Side-chain edits in a nanobody against a Porphyromonas DUF4348 protein

The starting design was a 121-residue nanobody directed at a DUF4348 domain-containing protein from Porphyromonas. All structures and binding outcomes described here came from computation, and none was measured.

Target sequence: MRHFLFFGLFLSILFAACNKNNVEEFDLFMKQFNEDLSFQKSRVIFPLKYEGYDIETDSLMLQEIPEEEWEEVDLSWDPSYKTRETDAYDREIIERKDTTIVHFQGVNNGINLEAVFVCKEGKWFLLHLSDRSM

Starting nanobody: QVQLVESGGGLVQAGGSLRLSCAASGFTFNINPMHWYRQAPGKEREWVAAIRPGSGITHYADSVKGRFTISRDNAKNTVYLQMNSLKPEDTAVYYCNVLVKVKLFRYEDYWGQGTQVTVSA

Numbering runs sequentially along each chain, without an antibody scheme. The binder's CDR3 lay across the target's strands, with Leu104 against target Tyr50 and Val73, Phe105 among target Leu75, Leu113 and Leu129, and Lys101 and Tyr107 reaching target Asp131. CDR2 gathered around target Asp58, while CDR1 met the target's last residue, Met134. Each trial edited the best design so far, called the template.

Trial 1. Introduced together, proline 53 to aspartate, serine 55 to tyrosine, leucine 99 to asparagine and aspartate 109 to proline gave a far lower predicted affinity. The complex could not be placed with confidence. Pro53 had packed on target Asp58 and Ser55 had hydrogen-bonded to it, so a new acid there may have been repelled, but no edit could be singled out.

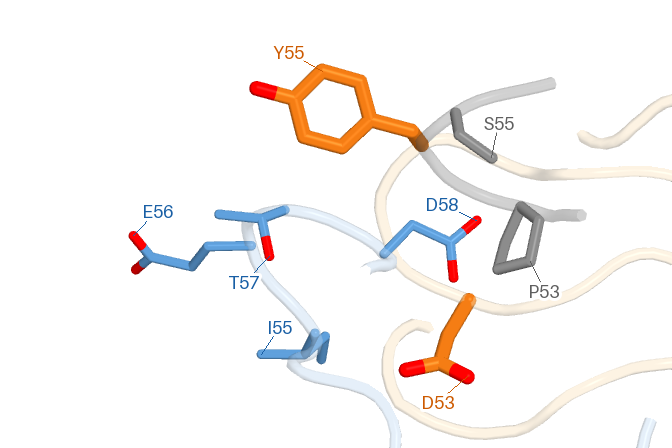
Serine 55 to tyrosine and proline 53 to aspartate near target Asp58, with old side chains gray, new ones orange and target residues blue. In every panel, a dashed line is a polar contact in that particular model; the description keeps to bonds found in a majority of the models.

Trial 2. With glutamate 108 to arginine in CDR3, the modelled interaction was favoured. Both side chains only grazed target Asp87, so no new contact explained the gain. Replacing a negative charge with a positive one near that acid plausibly helped. Arg108 entered the template.

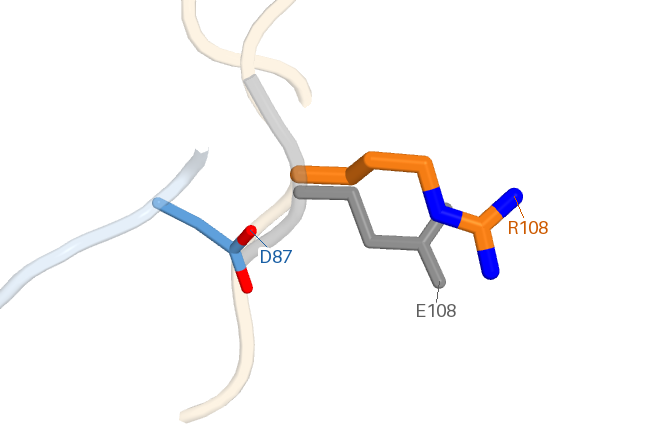
Glutamate 108 to arginine beside target Asp87.

Trial 3. Binding was computed for proline 33 to tyrosine, arginine 52 to histidine, leucine 104 to tyrosine and aspartate 109 to leucine, which together hurt it badly. Tyr33 and His52 found new hydrogen bonds, Tyr104 reached target Ile65 and Glu71, and Leu109 packed on target Asp87 and Asn109. However, the salt bridge from position 52 to target Asp58 disappeared, which may have outweighed those additions.

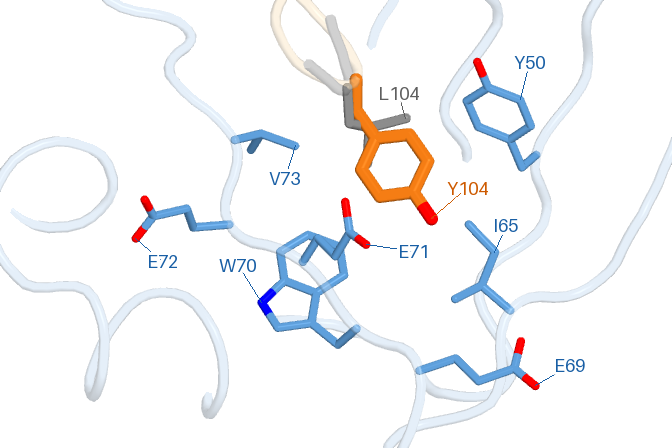
Leucine 104 to tyrosine among target Tyr50, Ile65, Glu71 and Val73.

Trial 4. Changing phenylalanine 105 to tyrosine sharply weakened predicted affinity. The ring kept its neighbours, including target Leu75, Leu113 and Leu129, and gained hydrogen bonds to the backbone of target Glu114 and Ser130. Burying a hydroxyl means stripping away its water, and in this largely hydrophobic spot the new bonds probably did not repay that cost.

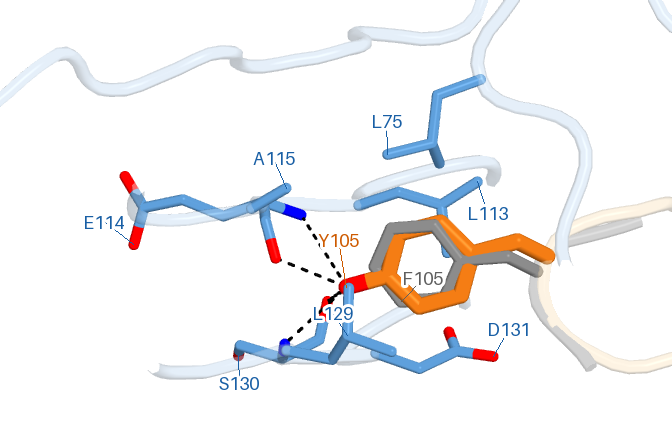
Phenylalanine 105 to tyrosine among target Leu75, Leu113, Glu114, Leu129 and Ser130.

Trial 5. Introducing leucine 99 to arginine and tyrosine 107 to asparagine severely compromised modelled affinity. Arg99 hydrogen-bonded to the backbone of target Met134, and Asn107 kept the hydrogen bond to target Asp131. Both positions lost their packing on target Ile111, suggesting that polar contacts were a poor substitute for covering that hydrophobic side chain.

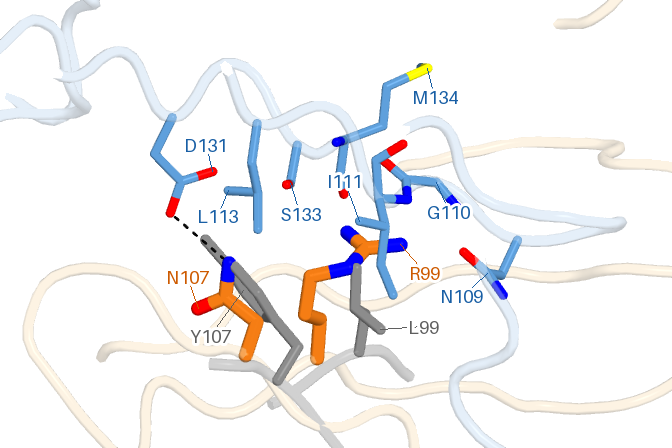
Leucine 99 to arginine and tyrosine 107 to asparagine around target Ile111, Asp131 and Met134.

Trial 6. Under arginine 52 to valine, phenylalanine 105 to lysine, arginine 106 to lysine and aspartate 109 to asparagine, the predicted interaction was strongly disfavoured. No reliable binding arrangement emerged. Valine could not replace the salt bridge to target Asp58, and lysine brought a charge to the ring's hydrophobic site, so either might have contributed.

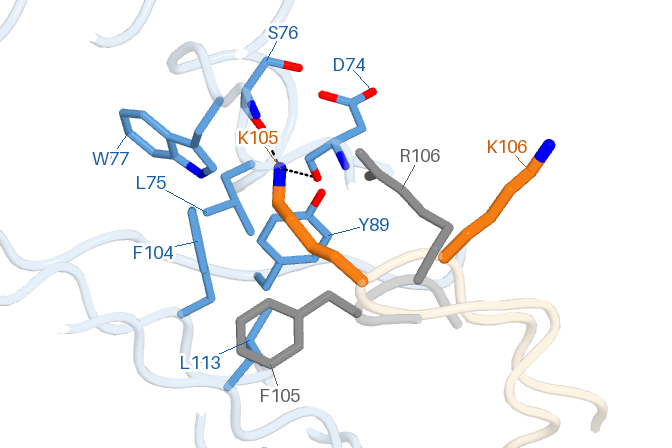
Phenylalanine 105 to lysine and arginine 106 to lysine near target Asp74, Leu75, Tyr89 and Leu113.

Trial 7. Serine 55 to threonine and aspartate 109 to leucine were evaluated together and helped predicted binding. Thr55 preserved the hydrogen bonds to target Asp58 and added packing. Leu109 removed a negative charge beside target Asp87, packed on target Thr86 and Asn109, and made a backbone hydrogen bond with the former. Binder Arg106 now paired with target Asp87. The credit could not be divided, and both edits joined the template.

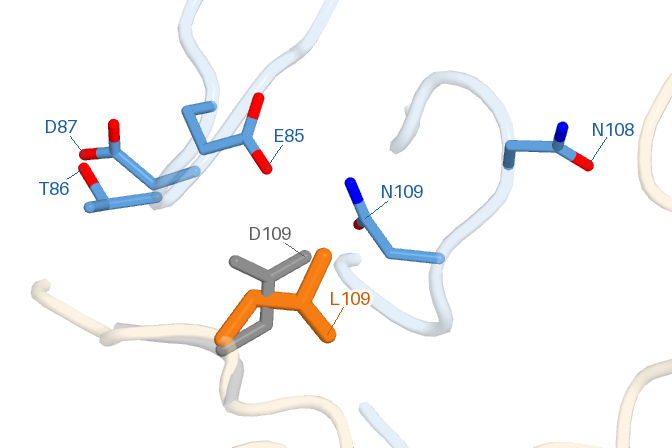
Aspartate 109 to leucine near target Thr86, Asp87 and Asn109.

Trial 8. Changing arginine 106 to leucine left predicted affinity about where it was. Leucine made no lasting contact, giving up the salt bridge to target Asp87 but also removing a positive charge near target Arg84. Those effects may have cancelled, and the template kept its arginine.

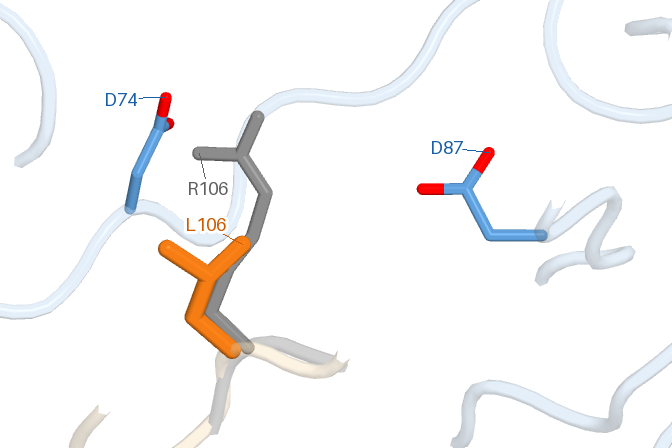
Arginine 106 to leucine near target Asp74 and Asp87.

Trial 9. Introduced into CDR2, glycine 54 to valine roughly conserved modelled affinity. Valine retained the backbone hydrogen bond to target Asp58 and packed against it, while binder Ile31 met target Ile55. There was evidently room for a side chain, but the edit was not carried forward.

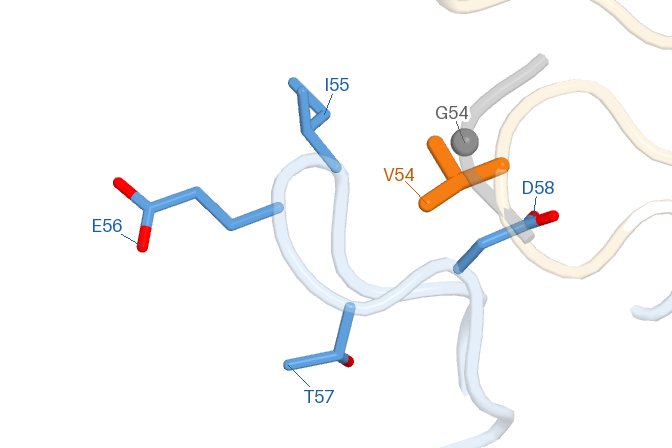
Glycine 54 to valine beside target Ile55 through Asp58.

Trial 10. With asparagine 30 to serine and glycine 54 to valine, the predicted interaction was essentially unaffected. Val54 behaved as before, and neither residue at position 30 of CDR1 held a contact with the target. The template stayed unchanged.

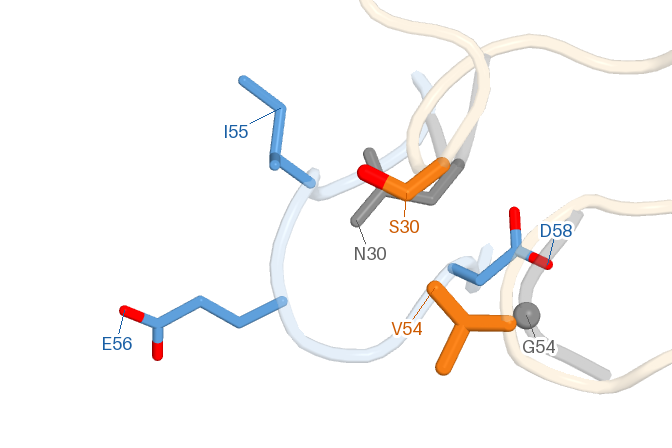
Glycine 54 to valine and asparagine 30 to serine, with target Ile55, Glu56 and Asp58.

Trial 11. Binding was modelled for leucine 99 to aspartate and lysine 103 to tyrosine, which hurt it greatly. Asp99 left target Ile111 and only brushed target Gly110, echoing the loss of hydrophobic cover in trial 5. Tyr103 made no steady contact, whereas the lysine had lightly touched target Glu72, so a helpful charge may also have been lost.

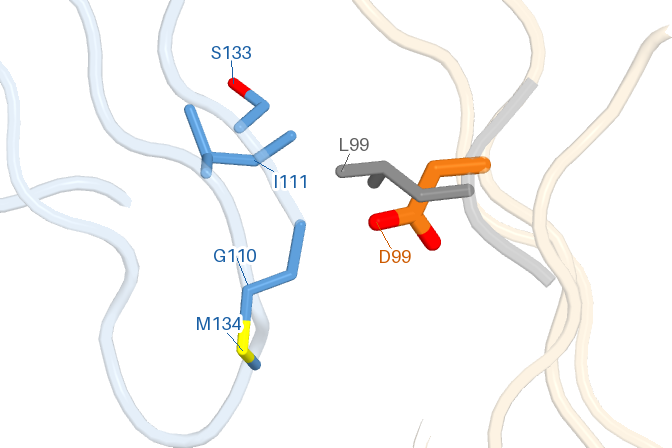
Leucine 99 to aspartate near target Gly110 and Ile111.

Trial 12. Proline 33 to phenylalanine with arginine 52 to proline weakened predicted affinity. Phe33 added packing on target Tyr53, but Pro52 scarcely reached the target. The salt bridge to target Asp58 vanished along with hydrogen bonds from binder Gly54 and Thr55, suggesting that the arginine helped organise the whole loop.

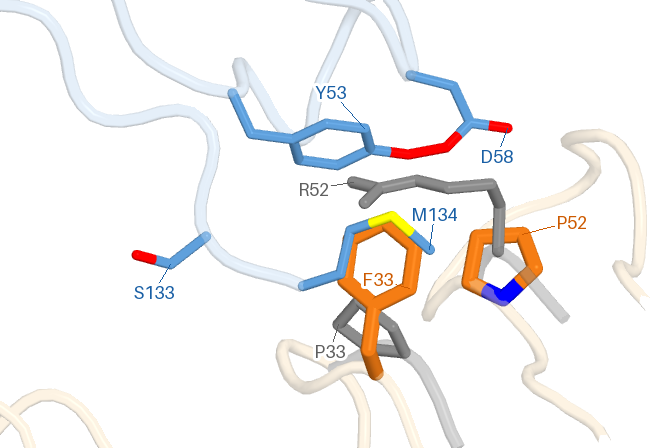
Arginine 52 to proline and proline 33 to phenylalanine near target Tyr53, Asp58 and Met134.

Trial 13. Introducing proline 53 to serine and leucine 109 to aspartate lowered computed affinity. Ser53 lost most of the proline's contact with target Asp58. Asp109 hydrogen-bonded to the backbone of target Asp87 but brought like charges together again, and binder Arg106 lost its salt bridge there. Either edit could have been responsible.

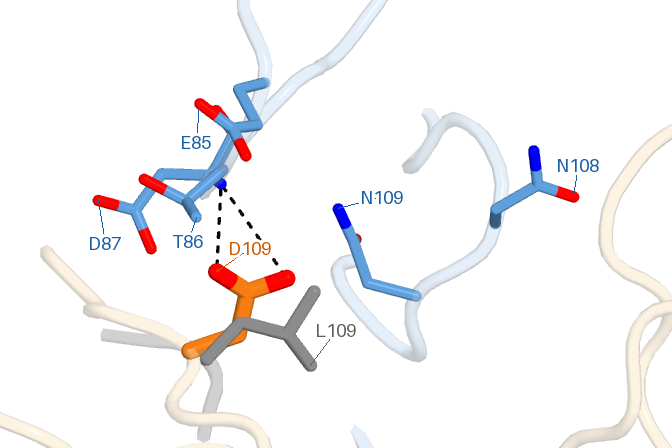
Leucine 109 to aspartate near target Thr86, Asp87 and Asn109.

Trial 14. Under alanine 50 to leucine, proline 53 to glutamine, lysine 101 to threonine and leucine 109 to aspartate, the modelled interaction was heavily disfavoured. Leu50 packed on target Met134, but Gln53 hardly touched target Asp58, and Asp109 sat as in the previous trial. Thr101 lost both the hydrogen bond to target Tyr50 and the salt bridge to target Asp131, a plausible reason for the steeper fall.

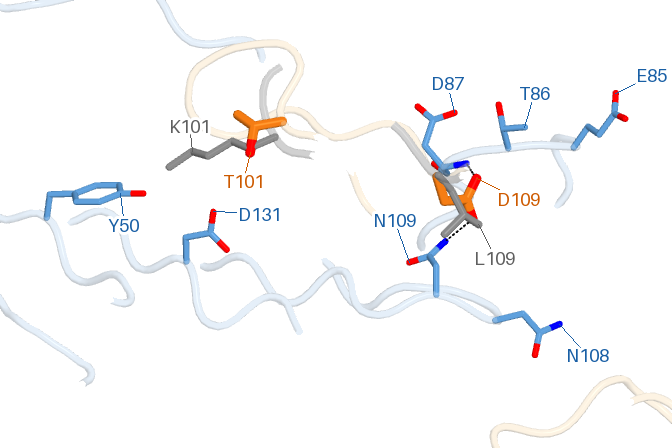
Leucine 109 to aspartate and lysine 101 to threonine, with target Tyr50, Thr86, Asp87 and Asp131.

Trial 15. Glycine 54 to valine, valine 102 to leucine, arginine 106 to leucine and leucine 109 to aspartate were evaluated together and helped predicted binding. Val54 packed on target Asp58, while Leu102 and Leu106 made no steady contact. Asp109 packed on target Thr86, Asp87 and Asn109, and binder Arg108 formed a salt bridge with target Asp87, perhaps offsetting the nearby like charges. Val54 and Leu106 had each been neutral alone, and Asp109 had appeared in losing variants, so the gain may have depended on the combination. All four entered the template.

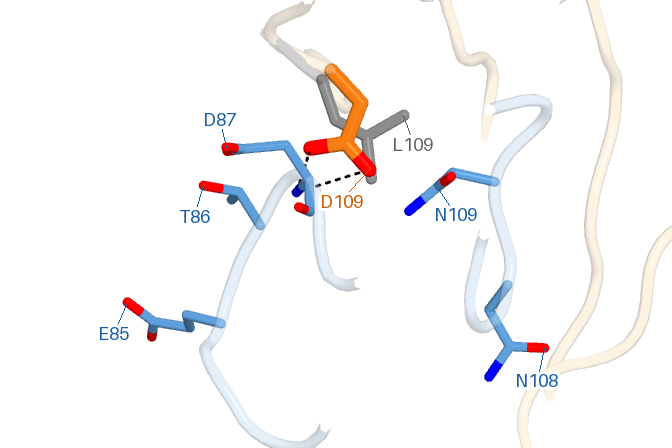
Leucine 109 to aspartate beside target Thr86, Asp87 and Asn109.

Trial 16. Leucine 104 to proline with aspartate 109 to glycine greatly weakened predicted affinity. Leu104 had nestled among target Tyr50, Trp70, Val73 and Leu129, whereas proline packed only on target Glu71. Gly109 kept just faint contact with target Thr86 and Asp87. Lost packing at both sites was the likely cost.

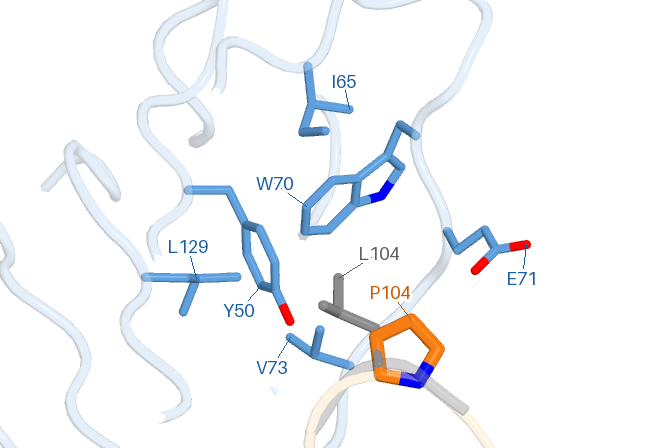
Leucine 104 to proline near target Tyr50, Trp70, Glu71, Val73 and Leu129.

Trial 17. Introduced alone, tyrosine 107 to threonine gave a much poorer modelled affinity. Like asparagine in trial 5, threonine still hydrogen-bonded to target Asp131 but lost the packing on target Ile111, Asp131 and Ser133. This implied that the broad ring mattered and that the hydrogen bond was insufficient without it.

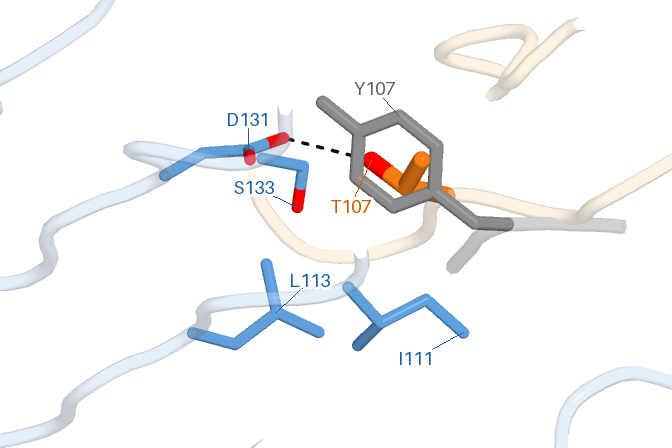
Tyrosine 107 to threonine near target Ile111, Asp131 and Ser133.

Trial 18. With lysine 101 to aspartate and leucine 104 to isoleucine, the predicted interaction was strongly disfavoured. Asp101 lost the lysine's bonds to target Tyr50 and Asp131, reversing the charge in an acidic neighbourhood. Ile104, branched closer to the backbone, still packed on target Tyr50 and Val73 but missed target Trp70 and Leu129. Both changes may have contributed.

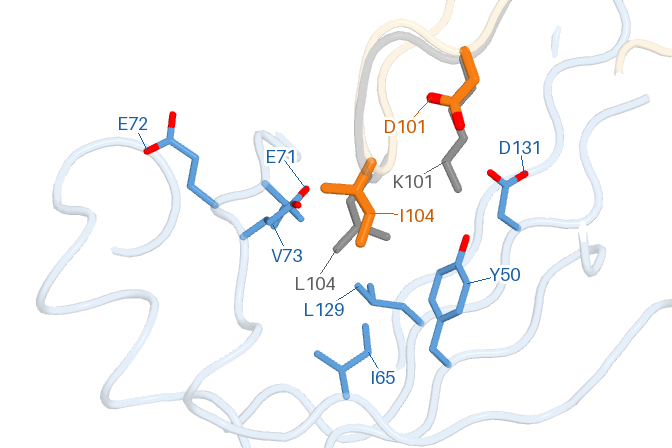
Leucine 104 to isoleucine and lysine 101 to aspartate, with target Tyr50, Val73, Leu129 and Asp131.

The best design overall came from trial 15, with a confidently modelled interface and far better predicted binding than the start. It carried Val54, Thr55, Leu102, Leu106 and Arg108, with position 109 back at its original aspartate.

Final nanobody: QVQLVESGGGLVQAGGSLRLSCAASGFTFNINPMHWYRQAPGKEREWVAAIRPVTGITHYADSVKGRFTISRDNAKNTVYLQMNSLKPEDTAVYYCNVLVKLKLFLYRDYWGQGTQVTVSA

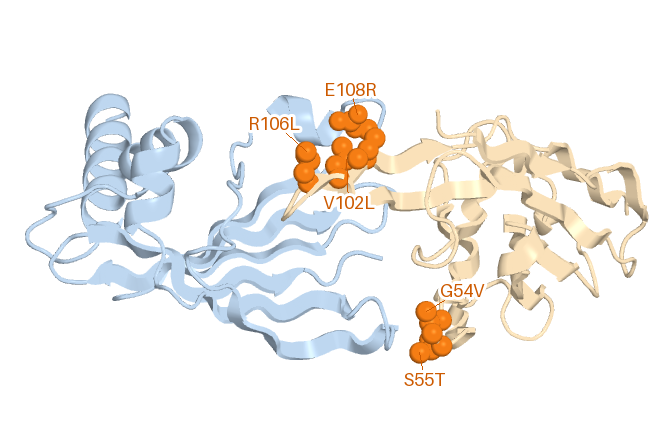
The final complex, with the target pale blue, the binder pale orange and side chains that differ from the start as orange spheres.

Against this target, the predictions favoured a hydrophobic CDR3 centre: Phe105 among the target's leucines, Tyr107 and Leu99 over target Ile111, and Leu104 beside target Tyr50 and Val73. Evidence was clearest for the two rings, which were edited singly. Around that centre, they favoured positive side chains facing the target's acids, with Arg52 at target Asp58, Lys101 at target Asp131 and Arg108 at target Asp87. The best design also retained Pro53 and a small hydroxyl-bearing residue at 55 against target Asp58. Binder positions 30, 54 and 106 tolerated the substitutions tried, and 109 accepted leucine or aspartate depending on context. The changes to avoid were adding a hydroxyl at 105, shrinking the ring at 107, placing polar residues at 99, and removing the positive charge at 52 or 101.